# Substitutions in a minibinder against a GNAT family acetyltransferase

The target is a GNAT family acetyltransferase from Eubacteriales, possibly a single domain of it: MAEQFVLIENKDSYGLTWYEHAQPYFGSHRGMRFRIARDPMDDVALAPADKKGDADFVAIIWPEPYCFEATPEEKKTTNRFPFTMEGKEQMVAWLNEQYQTRFDEWETVRAKH

The starting design is a minibinder of 70 residues: MSEIERRFEIRARELIKERGGKVETAEDIIIVAQPVGAKILYEVESEETYEKSMLYFKMAKKIVLKILNQ

Co-folded model of the target and the binder:
């Protein structure tokens, strides 16, 4: 069944503090690559909570074989979620959905490589 | 080899194998090392801090590079 596969679990991608230190997360699975980051990517980890400013989690997906910098923008899919633990859960769920709903696309890329 | 180093190596080899052994670019190394670091941190630490997360990520990168150099 589709729910048997989990591309990424929330705990696999570190906590909010990782992203508050301006660190991105890169992942991939069988033809699908993705990048997670805080936007803006200011290093705000030491700021008081009410001074960190509004932010999003930005998730970007693209097909292999090229890295983020080498992949044309037209091949990238972008989505945004609130920069909260709840938003991170929504983002992880969305990434898992993108793998499953676009499975044929990712498998075509994987099979060529 | 320490037990923790062994855990890193096992998981890193699994992820490298899942990629068909194709780990060549800096992004490829990060893609393997980040989840390896997170998983081992989760298994062995009682709390996640940025300092521990970064430490485990760096340890994972070191192991990935060691594997690739063999």
């Amino acid at each position: 069944m589709a729910e048997q596969f989990v591309l990424i679990e929330n705990k696999d991608s570190y906590g909010l503090t990782w992203y508050e230190h301006a660190q991105p997360y890169f992942g991939s699975h069988r033809g699908m690559r993705f990048r997670i980051a805080r936007d803006p990517m200011d290093d705000v980890a030491l700021a008081p909570a009410d001074k960190k400013g509004d932010a999003d989690f930005v998730a970007i997906i693209w097909p292999e074989p090229y890295c983020f910098e080498a992949t044309p923008e037209e091949k990238k899919t972008t989505n945004r979620f609130p920069f909260t633990m709840e938003g991170k859960e929504q983002m992880v769920a969305w990434l898992n959905e993108q793998y499953q709903t676009r499975f044929d696309e990712w498998e075509t890329v994987r099979a060529k490589h | 080899m320490s037990e923790i180093e062994r855990r890193f190596e096992i998981r890193a080899r699994e992820l490298i194998k899942e990629r068909g052994g194709k780990v060549e670019t800096a992004e490829d190394i990060i893609i393997v090392a980040q989840p390896v670091g997170a998983k081992i941190l989760y298994e062995v630490e009682s709390e996640e801090t940025y300092e521990k997360s970064m430490l485990y990520f760096k340890m994972a990168k070191k192991i990935v590079l060691k594997i690739l150099n063999q």

All structures and binding outcomes here come from computation, not from experiment.

The site is rich in aromatic side chains, with target Y14 in a loop, W18 on a helix, and Y25 and F26 on a strand. Target S28 and the positively charged R33 offer polar partners. The binder's second helix lies across F26, R33 and Y14, its third covers W18, and its first reaches S28.

Each round is compared with the reference, the best design so far, which is initially the starting design.

## Round 1: E27P + I30L

E27P + I30L scores far below the reference. In the reference, binder E27 forms a salt bridge with target R33, hydrogen-bonds to the backbone of target F68, and packs against F26 and C67. Binder I30 also rests on target F26. The variant cannot be placed confidently, so its contacts are unknown. Proline lacks the carboxylate and may also distort the second helix.

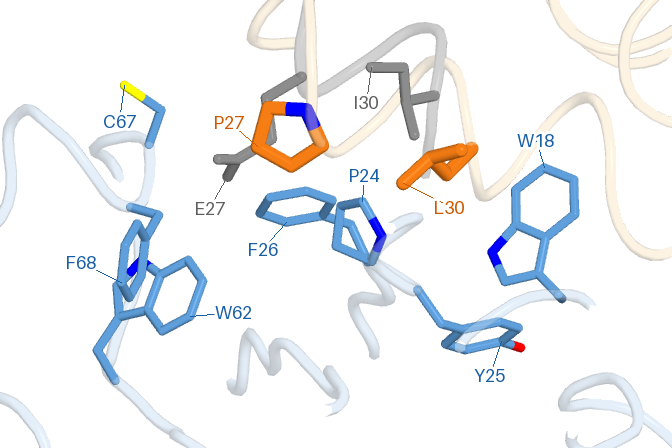
E27P + I30L near target F26, C67 and F68, with old side chains in gray, new ones in orange and target residues in blue. Each close-up shows one of several predicted models, with close polar atoms joined by dashes; a bond that most other predictions lack is treated as absent in the text.

## Round 2: E27I + F57L

Predicted binding is much weaker with E27I + F57L. Binder I27 still touches target F26, but a hydrocarbon side chain can make neither the salt bridge nor the hydrogen bond. On the third helix, L57 meets target W18 as F57 does. Elsewhere, binder Q34 loses target Y14 while binder Y42 gains contacts. The missing polar interactions at position 27 are the likelier cause.

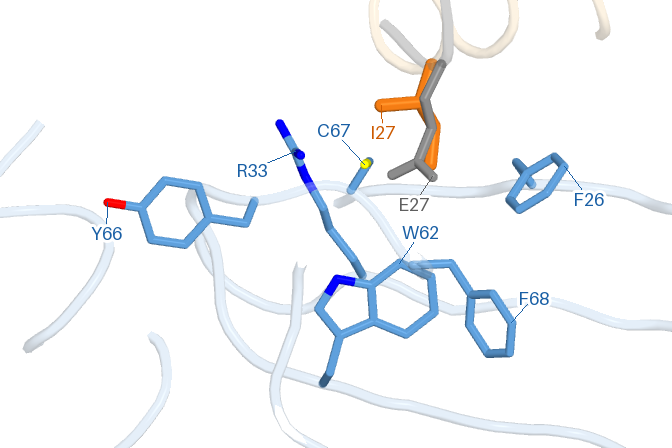
E27I beside target F26, R33, C67 and F68.

## Round 3: E27M + Q34E

E27M + Q34E is strongly disfavored by the calculation, and no reliable binding mode emerges. Binder Q34, on the second helix, normally packs against target Y14 and Y25 and hydrogen-bonds to the backbone of P24 and F26. Glutamate has a similar shape but cannot donate hydrogen bonds as the amide can. Methionine also removes the charge at position 27, so either change could be responsible.

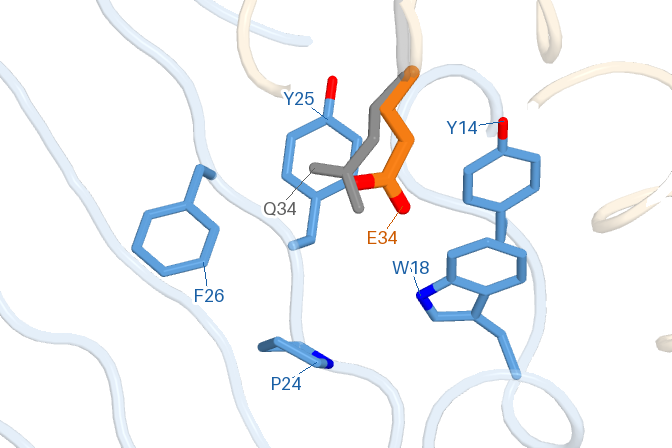
Q34E near target Y14, P24, Y25 and F26, with the variant overlaid on the earlier design's pose.

## Round 4: K22Y + E27I

K22Y + E27I is predicted to impair binding severely. Binder K22, in the loop after the first helix, hydrogen-bonds to the backbone of target H113 in the reference. The variant's placement is too uncertain to show what tyrosine does there. E27I has now failed with different partners, which suggests that the glutamate matters.

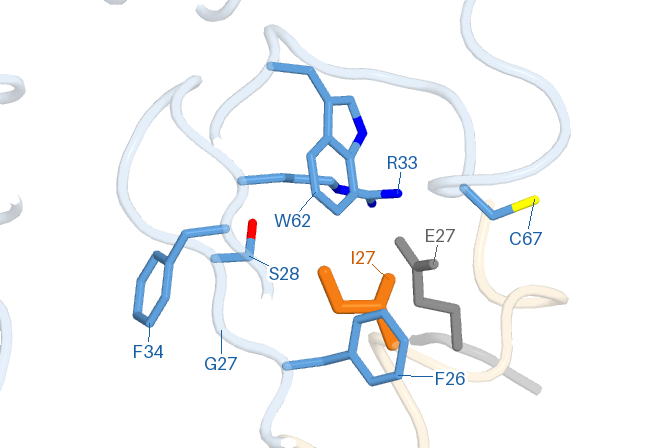
E27I among target F26, S28, R33 and C67.

## Round 5: R19S + Y50M

With R19S + Y50M, predicted binding is sharply reduced. Binder R19, on the first helix, hydrogen-bonds to target S28 and pairs with E64, though it sits near the like charge of R33. Binder Y50, on the third helix, packs against target W18, H21 and Q23. No dependable complex is obtained. Methionine may fit that surface less well than a flat ring, but the serine could also contribute.

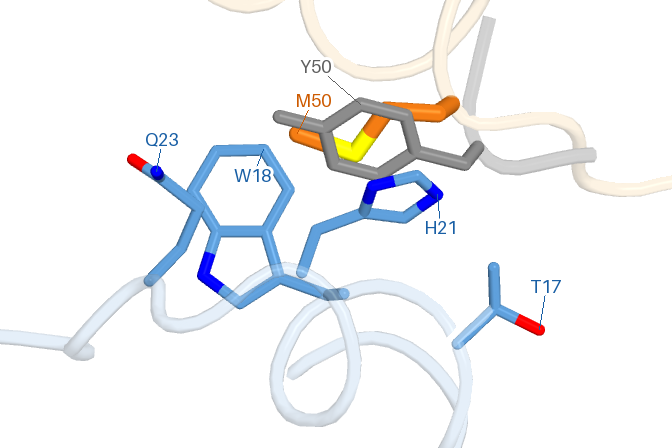
Y50M near target W18, H21 and Q23.

## Round 6: Q34R + F57D

Q34R + F57D falls far below the reference in score and leaves the binder's position unresolved. Arginine may be too long for the place binder Q34 occupies against the target backbone. Aspartate replaces the ring that touches target W18 with a charge, which is generally costly to bury.

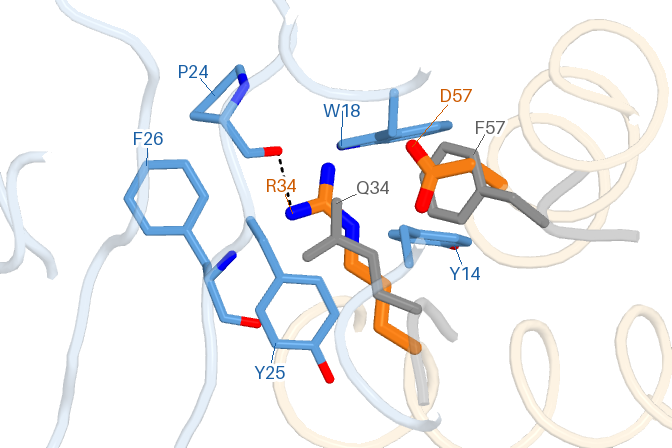
Q34R + F57D near target Y14, W18, Y25 and F26.

## Round 7: R13K + L65K

Predicted binding is essentially unchanged by R13K + L65K. These binder positions, on the first and third helices, make no lasting contact with the target before or after, which probably explains the tolerance. The starting design remains the reference.

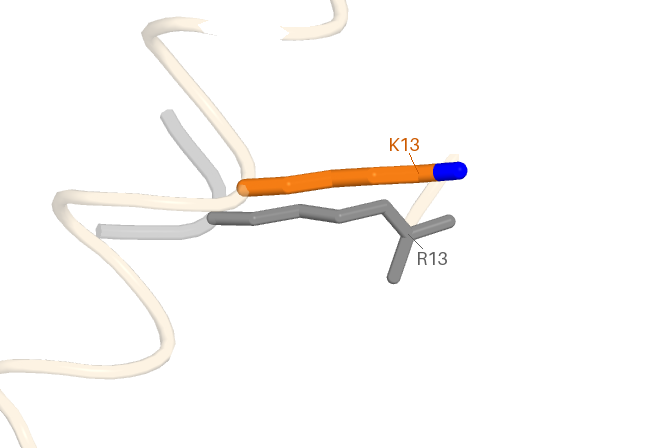
R13K, with no target residue near enough to draw.

## Round 8: I31L + Q34R

The calculation heavily disfavors I31L + Q34R. Binder I31 lies in the middle of the interface, against target F26, G27, S28 and R33, where even leucine's different branching might fit poorly. The variant has no trustworthy pose in which to check this. Q34R is shared with round 6, adding to the suspicion that position 34 needs glutamine.

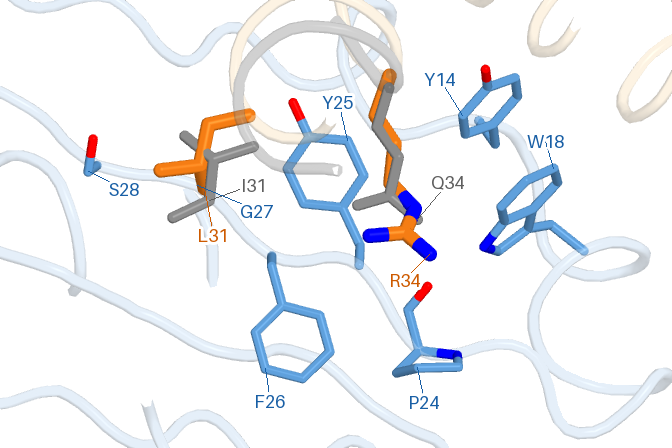
I31L + Q34R beside target Y14, Y25, F26, G27 and S28.

## Round 9: G20R + A38V

G20R + A38V scores above the reference. In the binder's loop, G20 has no stable target contact, whereas R20 just grazes target H113. On the second helix, V38 packs against target D12 and Y14 as A38 does, although the backbone hydrogen bonds from binder positions 34 and 38 to Y14 disappear. Valine may fill the space better, but the contacts do not clearly explain the gain. Both substitutions enter the reference.

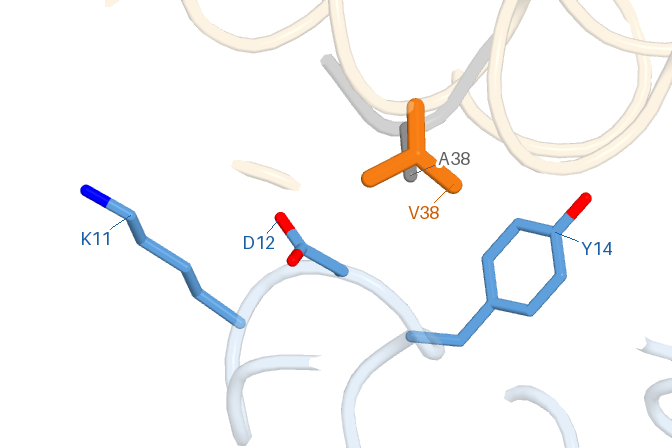
A38V next to target K11, D12 and Y14.

## Round 10: L15K + F57Y

Predicted binding is improved by L15K + F57Y. Binder position 15, on the first helix, makes no persistent target contact as either residue, and Y57 keeps the packing of F57 against target W18. Both changes make the binder more polar, but the contacts leave the improvement unexplained. This variant becomes the reference.

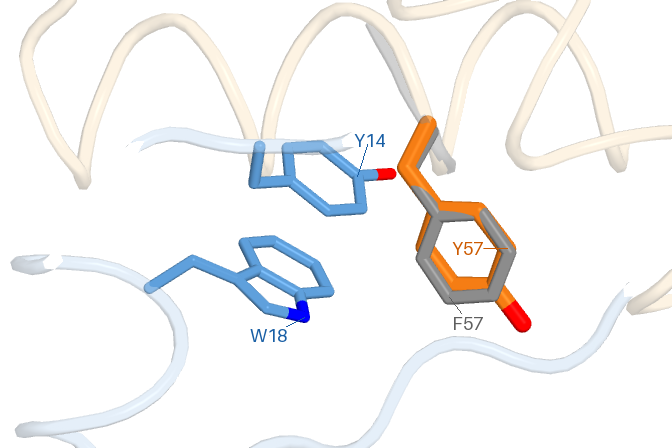
F57Y beside target Y14 and W18.

## Round 11: R19D + E48D

R19D + E48D makes predicted binding far weaker. Binder D19 still hydrogen-bonds to target S28, but the salt bridge to target E64 gives way to a meeting of like charges. Binder E48, in the loop before the third helix, packs on target Y14 and hydrogen-bonds to the backbone of G15, while the shorter D48 only brushes G15. Repulsion and lost reach plausibly both count, despite new hydrogen bonds from binder K15 to target S28.

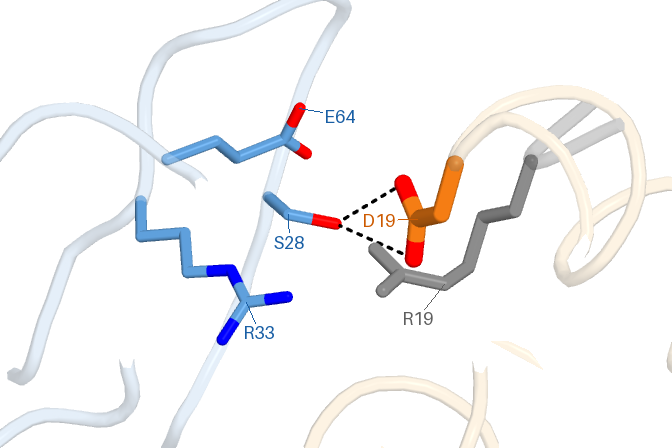
R19D near target S28, R33 and E64.

## Round 12: R19M + Y50F

R19M + Y50F is favored by the calculation. Binder M19 only skims target S28 and R33, giving up the hydrogen bond and salt bridge but removing the repulsion from R33. Binder F50 keeps the packing on target W18, H21 and Q23 without tyrosine's hydrogen bond to Q23, so the ring seems to matter more than the hydroxyl.

Elsewhere, binder K15 now hydrogen-bonds to target S28 and binder E18 to the backbone of target R30, while binder Y57 slips off target W18. The first helix may be better seated, though neither substitution can be credited alone. Both are carried forward.

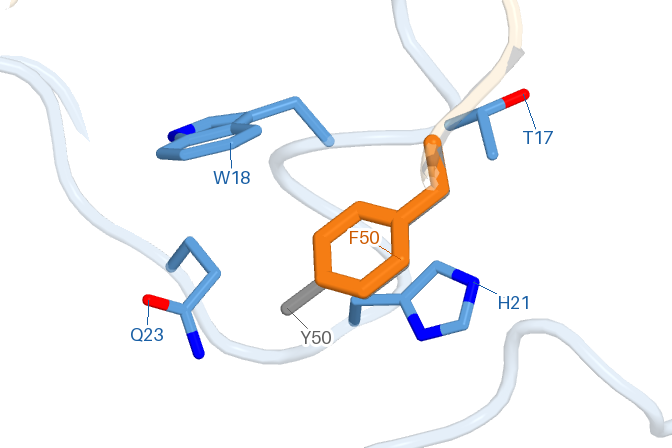
Y50F against target W18, H21 and Q23.

## Round 13: I30R + V38L

I30R + V38L leaves predicted binding about the same. Binder R30 keeps the packing on target F26, probably through its hydrocarbon stem, and adds P24. Binder L38 adds target S13 to D12 and Y14. Small losses along the first helix may offset these gains. Both positions appear to accept larger side chains, but the reference stays as it is.

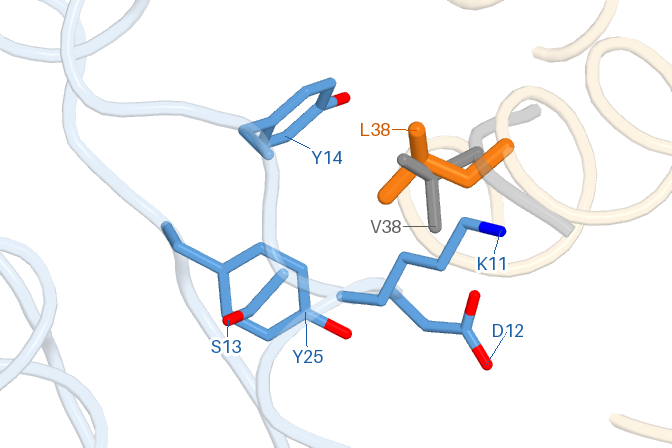
V38L near target D12, S13 and Y14.

## Round 14: M19H + M54F

Predicted binding is greatly reduced by M19H + M54F. Binder H19 makes only slight contact with target S28 and E64, and F54, on the third helix, packs on target W18 as M54 does. However, binder E18 loses target R30, and binder K15 loses a hydrogen bond to target S28. Either rigid ring might shift the binder, though the local contacts hardly account for so large a drop.

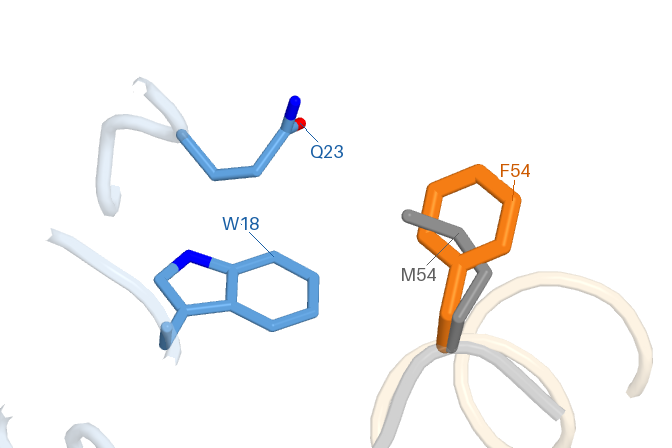
M54F beside target W18 and Q23.

## Round 15: R20G + Y57M

R20G + Y57M scores below the reference. In the current reference, binder R20 packs on target R110 despite their like charges and hydrogen-bonds to the backbone of R110 and H113. Glycine loses all of this, and binder E18 also loses its backbone hydrogen bond to R110. Binder M57 packs on target W18, whereas Y57 only grazes Y14. Losing the arginine is thus the more plausible cause, consistent with round 9.

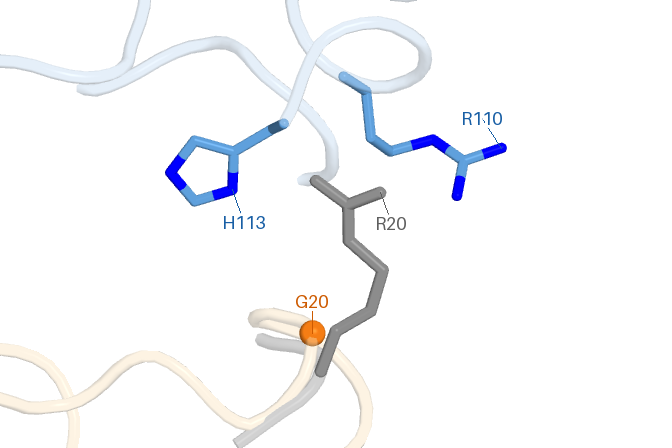
R20G near target R110 and H113.

## Round 16: E27D + S53P

E27D + S53P is predicted to impair binding greatly. Binder D27 keeps the negative charge but packs only on target C67, losing F26, the salt bridge to R33 and the hydrogen bond to F68. Charge apparently needs glutamate's reach to be useful here. Binder P53 retains the packing of S53 on target Y14 and W18, but may strain the third helix.

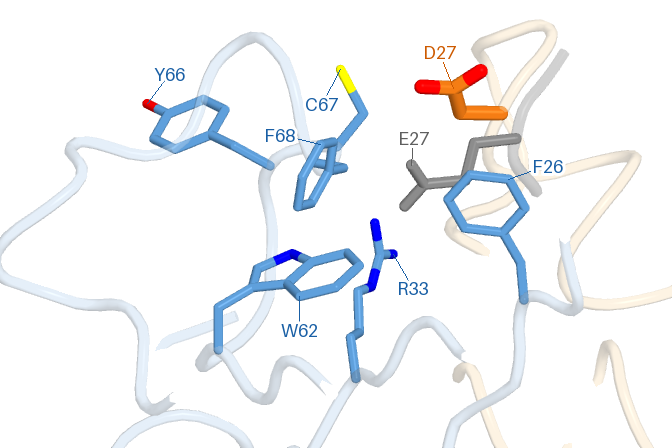
E27D among target F26, R33, C67 and F68.

## The resulting design

The best design overall comes from round 12: MSEIERRFEIRAREKIKEMRGKVETAEDIIIVAQPVGVKILYEVESEETFEKSMLYYKMAKKIVLKILNQ

It carries L15K + R19M + G20R + A38V + Y50F + F57Y. Its predicted binding is far stronger than that of the starting design, and its interface is modelled with confidence.

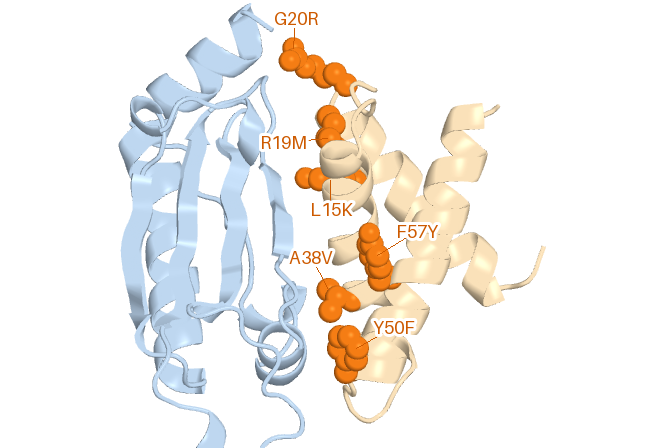
The whole final complex, with the target in pale blue, the binder in pale orange, and side chains that differ from the start as orange spheres.

## What this target wants from a binder

The predictions favor a conserved core on the binder's second helix: E27 and D28 pairing with target R33, I31 packing over target F26 to S28, and Q34 hydrogen-bonding to the target backbone. Every variant altering position 27, 31 or 34 scores far lower, although each also carries another substitution.

Around that core, they favor valine or leucine at binder position 38 against target Y14, with E48 reaching the same loop, and an aromatic ring at 50 with M54 over target W18. At the other edge, they favor K15 toward target S28, methionine at 19, and R20 and K22 toward the target backbone at R110 and H113. Binder positions 13 and 65 tolerate lysine, and 30 tolerates arginine.

The calculations argue against shortening E27 or E48, placing an acid at 19 near target E64 or at 57 near target W18, and putting proline into the contacting helices. Extra contacts alone do not guarantee stronger predicted binding.